# Side-chain replacements in an antibody Fv against Protein L

The target is Protein L from Finegoldia magna: MNIKFAGKEKTPEEPKEEVTIKVNLIFADGKIQTAEFKGTFEEATAEAYRYADLLAKVNGEWTADLEDGGNCMNIKFAGK

The starting Fv, with each chain numbered sequentially: VH: QVQLVQSGAEVKKPGSSVKVSCKASGYTFTNYLISWVRQAPGQGLEYLGYIVAGLDITNYNEKFKGRVTITADKSTSTAYMELSSLRSEDTAVYYCARGGSFTILSSGPAVWGQGTMVTVSS VL: DVVMTQSPLSLPVTLGQPASISCRSSQSLPRYSPFNFLNWFQQRPGQSPRRLIYKNSRRDSGVPDRFSGSGSGTDFTLKISRVEAEDVGVYYCMQSTRYLETFGQGTKLEIK

Every structure and every verdict on binding here comes from computation, not measurement.

## Variant 1: light-chain F35R

If you make light-chain F35R in this binder, predicted binding stays about level. The phenylalanine, in CDR-L1, rests against target E43, whereas the arginine lies against neighboring E42. A positive charge might seem a natural partner for these glutamates, but no salt bridge forms in the model. The starting sequence remains the working design.

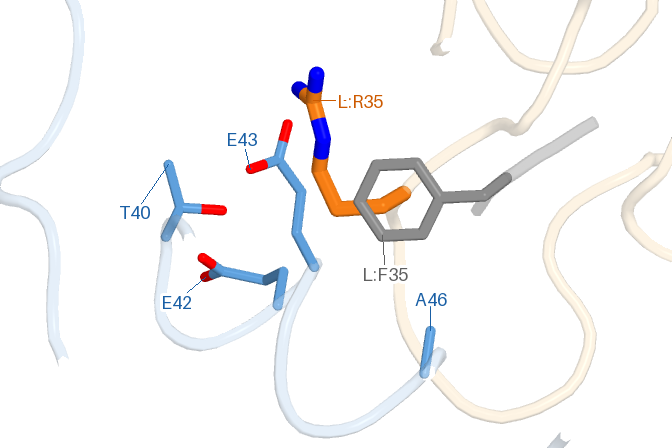
Light-chain F35R, with the old side chain in gray, the new one in orange, and target T40, E42, E43 and A46 in blue. Dashes in these pictures mark polar contacts in a single prediction; the text follows the consensus of the predictions, so the two can differ.

## Variant 2: heavy-chain L105E

Introducing heavy-chain L105E is predicted to leave binding roughly intact. This CDR-H3 leucine lies against target R50, Y51 and L54 and makes a backbone hydrogen bond to target E47. Glutamate only grazes E47, and heavy-chain T103 loses touch with target F37.

Meanwhile, light-chain F37 settles against target R50 and light-chain K55 against target E47, which may offset those losses. The working design keeps leucine.

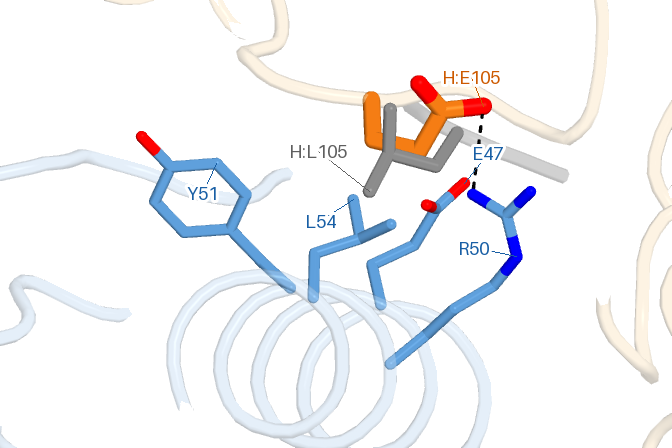
Heavy-chain L105E with target E47, R50, Y51 and L54.

## Variant 3: heavy-chain F102L

After heavy-chain F102L, the binder shows a predicted gain in affinity over the working design. Both side chains at this CDR-H3 position sit against target Y51, so the contacts do not explain the gain. The smaller, more flexible leucine may simply fit the tyrosine ring more comfortably. It enters the working design.

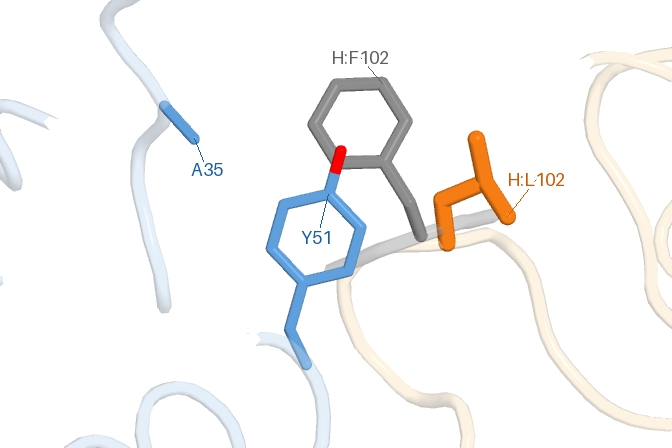
Heavy-chain F102L with target A35 and Y51.

## Variant 4: heavy-chain I104R

For heavy-chain I104R, the prediction is that binding is up. Isoleucine and arginine alike only brush target E47 from this CDR-H3 position, and no salt bridge appears. A positive charge near an acidic patch could help at a distance, but that is an inference the contacts cannot confirm. The arginine is carried forward.

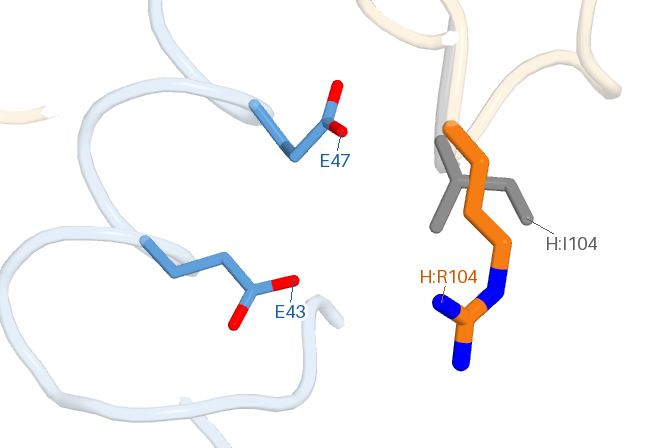
Heavy-chain I104R with target E43 and E47.

## Variant 5: heavy-chain S106Y

If you make heavy-chain S106Y, predicted binding goes down. The CDR-H3 serine has both a backbone and a side-chain hydrogen bond to target E47. Tyrosine keeps only the backbone bond and presses against target A46, E47 and R50, while light-chain Y99 loses contact with target D53.

The large ring may be too bulky for this spot, so that its added contacts come at a cost to its neighbors. The replacement is set aside.

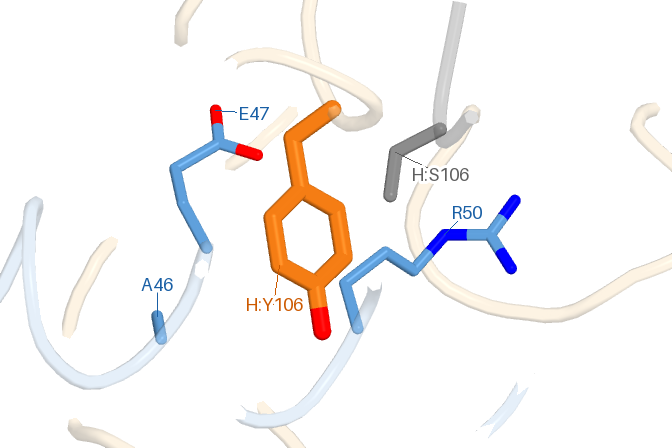
Heavy-chain S106Y with target A46, E47 and R50.

## Variant 6: light-chain Y99D

Introducing light-chain Y99D is expected to raise binding. The CDR-L3 tyrosine lies across R50, D53 and L54 on the target helix. Aspartate instead forms salt bridges with target R50 and K57, which sit two turns apart on the same helical face. Light-chain S96 and T97 lose their backbone hydrogen bonds to target R50, and light-chain K55 gains contact with target E43.

Pairing a carboxylate with these basic residues seems to outweigh what is given up. Aspartate joins the working design.

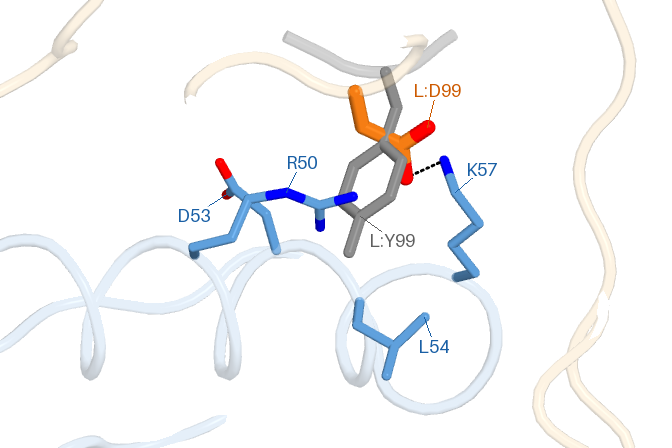
Light-chain Y99D with target R50, D53, L54 and K57.

## Variant 7: light-chain D99T

After light-chain D99T, computed affinity falls below that of the working design. Threonine is small and polar but neutral: the salt bridges to target R50 and K57 disappear, leaving only a glancing contact with R50. This suggests that aspartate helps through its charge, beyond merely being smaller than tyrosine. Aspartate stays.

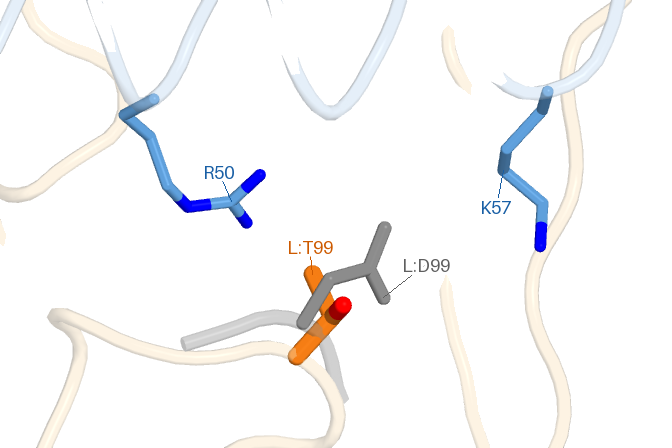
Light-chain D99T with target R50 and K57.

## Variant 8: light-chain F37Y

The computed call for light-chain F37Y is that binding is down. This CDR-L1 phenylalanine touches target A46 and E47. Tyrosine keeps A46 but exchanges E47 for E43, and light-chain K55 no longer rests against target E43. The added hydroxyl may be hard to accommodate without shifting the ring. The working design retains phenylalanine.

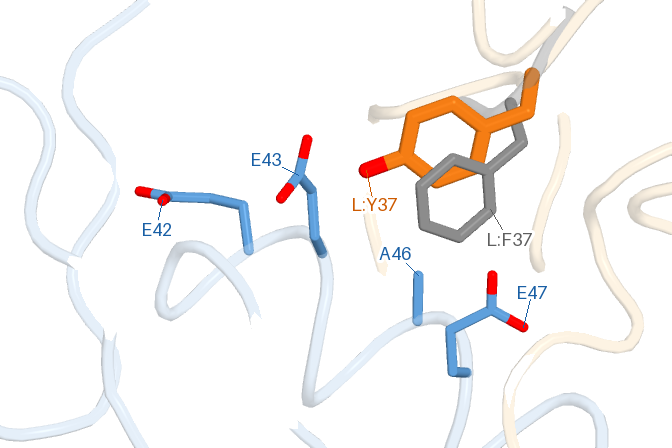
Light-chain F37Y with target E42, E43, A46 and E47.

## Variant 9: light-chain F35L

If you make light-chain F35L, modelled binding stays about where it is. In the current working design, this phenylalanine touches target E42 and E43, and leucine does the same. Taken with the earlier arginine variant, this suggests that the position has no particular need for an aromatic ring. The replacement is not carried forward.

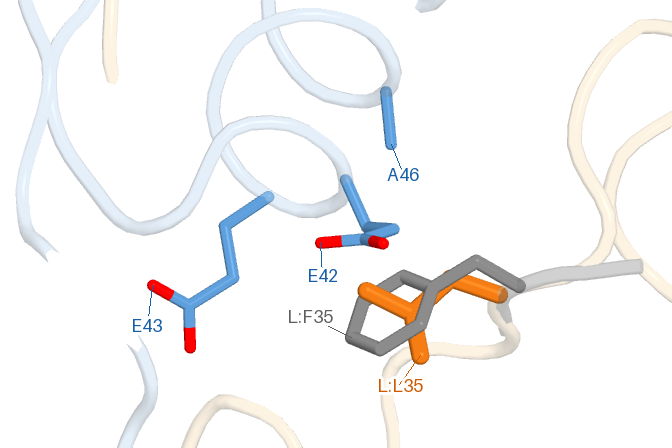
Light-chain F35L with target E42, E43 and A46.

## Variant 10: heavy-chain S106I

Introducing heavy-chain S106I raises predicted binding. Isoleucine gives up serine's side-chain hydrogen bond to target E47, keeps the backbone bond, and nestles against target A46, E47 and R50. Nearby, light-chain F37 trades target E47 for E42, light-chain F35 lets go of target E43, and light-chain R31 loses its salt bridge to target D53.

Tyrosine reaches the same target residues from this position with the opposite result, so shape is probably what matters. A compact, branched side chain may suit the alanine and the nonpolar stems of its charged neighbors better than a long ring does. Isoleucine enters the working design.

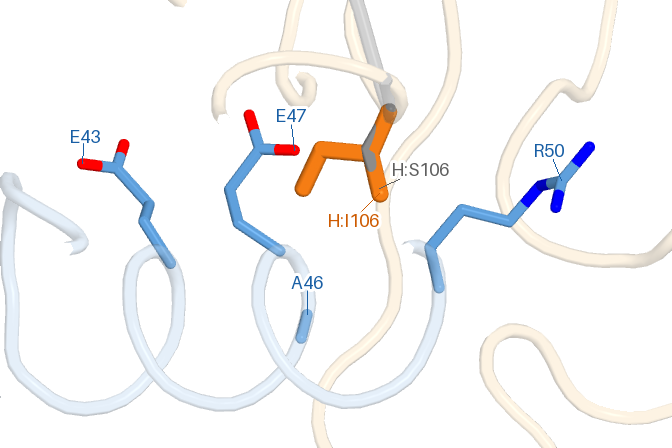
Heavy-chain S106I with target E43, A46, E47 and R50.

## Variant 11: light-chain R58S

After light-chain R58S, expected affinity is on a par with the working design. The CDR-L2 arginine forms salt bridges with target E18 and E43, but also sits near the positive charge of target K16. Serine makes no lasting contact. Light-chain K55 switches its salt bridge from target E47 to E43, and heavy-chain L105 slips off target L54.

Relief from repulsion and the new pairing with E43 may balance the lost attractions. Arginine remains.

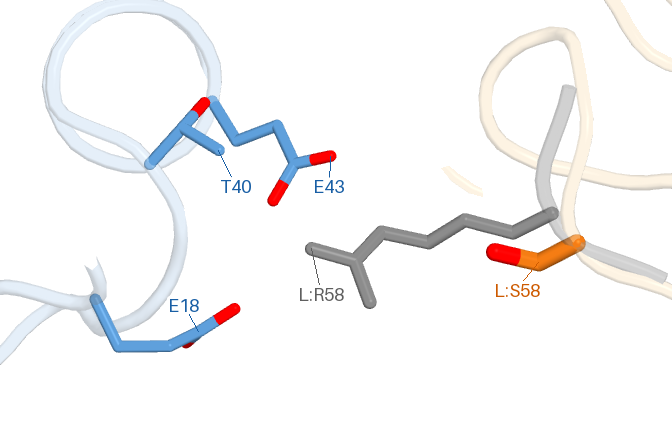
Light-chain R58S with target E18, T40 and E43.

## Variant 12: heavy-chain L105K

For heavy-chain L105K, the prediction is that binding is sharply down. Leucine holds its backbone hydrogen bond to target E47 and covers target R50, Y51 and L54. With lysine, the binder cannot be placed reliably on the target, so there are no new contacts to interpret.

A positive charge beside target R50 is a plausible cause, and would fit the tolerance of glutamate in the starting design. Leucine stays.

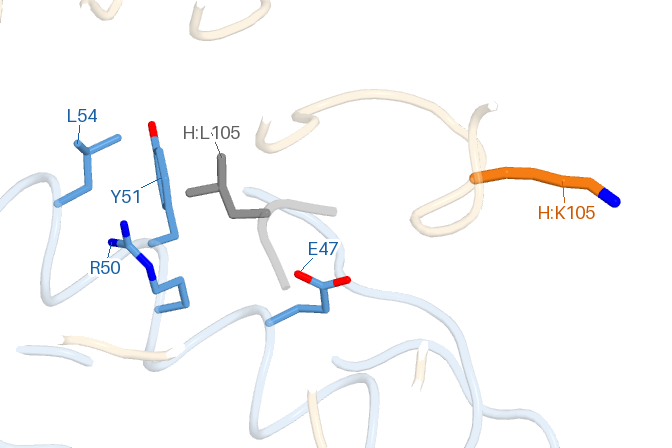
Heavy-chain L105K, laid onto the working design's pose, with target E47, R50, Y51 and L54.

## Variant 13: heavy-chain N59E

If you make heavy-chain N59E, computed binding hardly moves. The CDR-H2 asparagine touches target K57, and glutamate adds a salt bridge to that contact. However, heavy-chain I57 no longer rests against target K57, nor light-chain D99 against target R50.

The lysine already pairs with light-chain D99, so another acidic partner may add little. The working design keeps asparagine.

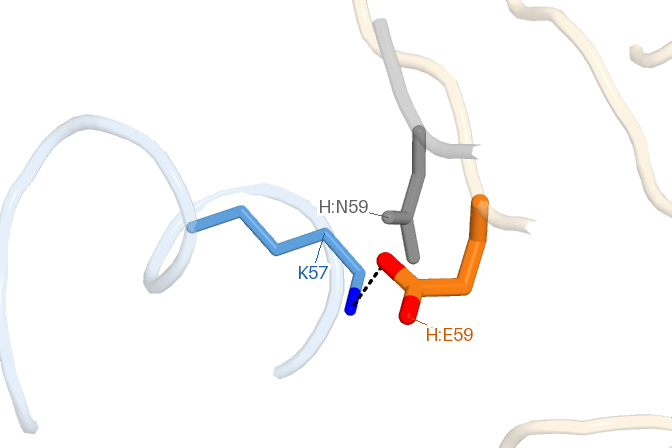
Heavy-chain N59E with target K57.

## Variant 14: heavy-chain L105F

Introducing heavy-chain L105F is predicted to lower binding greatly. Phenylalanine preserves the backbone hydrogen bond to target E47 and the contacts with R50 and L54, but loses target Y51. Light-chain S96 regains its backbone hydrogen bond to target R50.

These modest changes do not fully explain so large a drop. The rigid ring may fit poorly here, which would mean that being hydrophobic is not enough. Leucine is retained.

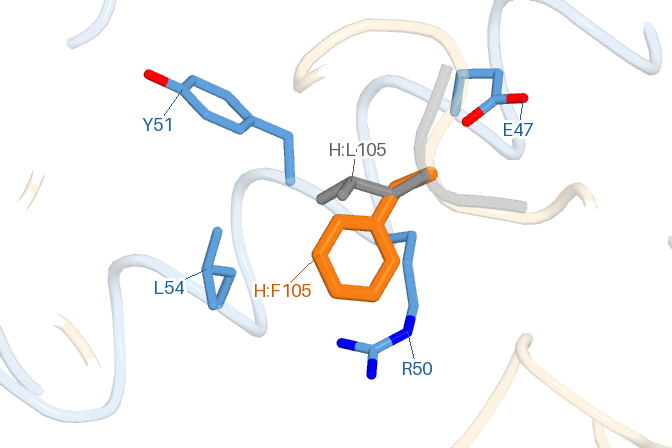
Heavy-chain L105F with target E47, R50, Y51 and L54.

## Variant 15: heavy-chain T103Y

After heavy-chain T103Y, predicted affinity roughly matches the working design. Threonine and tyrosine both reach from CDR-H3 to target F37, on a strand beside the helix. The larger side chain finds no additional partner, which may be why it brings no advantage. Threonine stays.

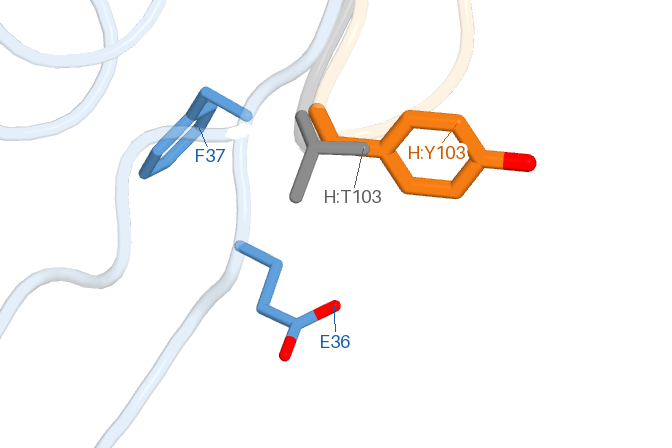
Heavy-chain T103Y with target E36 and F37.

## Variant 16: heavy-chain L102V

The computed call for heavy-chain L102V is that binding is essentially flat. Valine, like leucine, sits against target Y51. Either aliphatic side chain appears sufficient for this contact, and the working design keeps leucine.

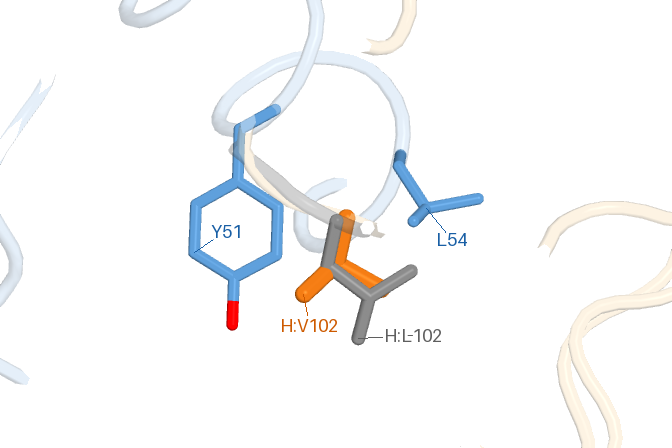
Heavy-chain L102V with target Y51 and L54.

## The final design

The best design carries heavy-chain F102L, I104R and S106I with light-chain Y99D. It is predicted to bind far better than the start, and its interface is modelled with confidence.

Its sequence: VH: QVQLVQSGAEVKKPGSSVKVSCKASGYTFTNYLISWVRQAPGQGLEYLGYIVAGLDITNYNEKFKGRVTITADKSTSTAYMELSSLRSEDTAVYYCARGGSLTRLISGPAVWGQGTMVTVSS VL: DVVMTQSPLSLPVTLGQPASISCRSSQSLPRYSPFNFLNWFQQRPGQSPRRLIYKNSRRDSGVPDRFSGSGSGTDFTLKISRVEAEDVGVYYCMQSTRDLETFGQGTKLEIK

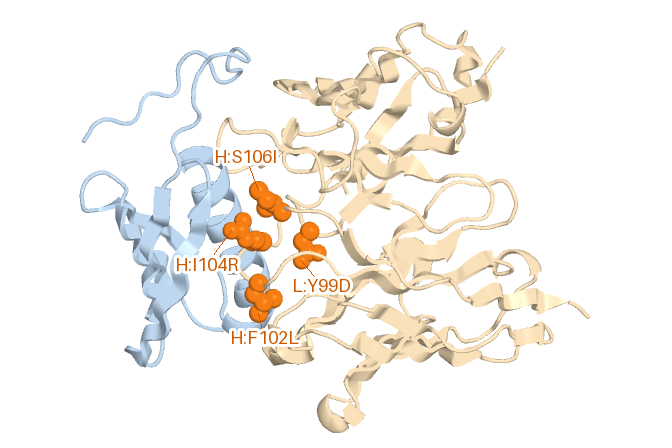
The whole final complex, with the target in pale blue, the binder in pale orange, and side chains that differ from the start as orange spheres.

## What this target wants from a binder

The predictions favor moderately sized aliphatic side chains in heavy-chain CDR-H3, set against the target helix: leucine or valine at 102 for target Y51, leucine at 105 for target R50, Y51 and L54, and isoleucine at 106 for target A46, E47 and R50. They also favor phenylalanine at light-chain 37, near target A46.

Charge is favored in particular places: aspartate at light-chain 99, between target R50 and K57, and arginine at heavy-chain 104, near target E47. Heavy-chain Y50, V52 and I57 around target L54, and light-chain Y32, K55 and E101 at target D53, E47 and R50 respectively, also support the modelled interface, although no variant tests them. Light-chain 35 and 58 and heavy-chain 59 and 103 tolerate the replacements tried without clear benefit.

The predictions argue against tyrosine at heavy-chain 106 or light-chain 37, against losing the negative charge at light-chain 99, and most strongly against lysine or phenylalanine at heavy-chain 105.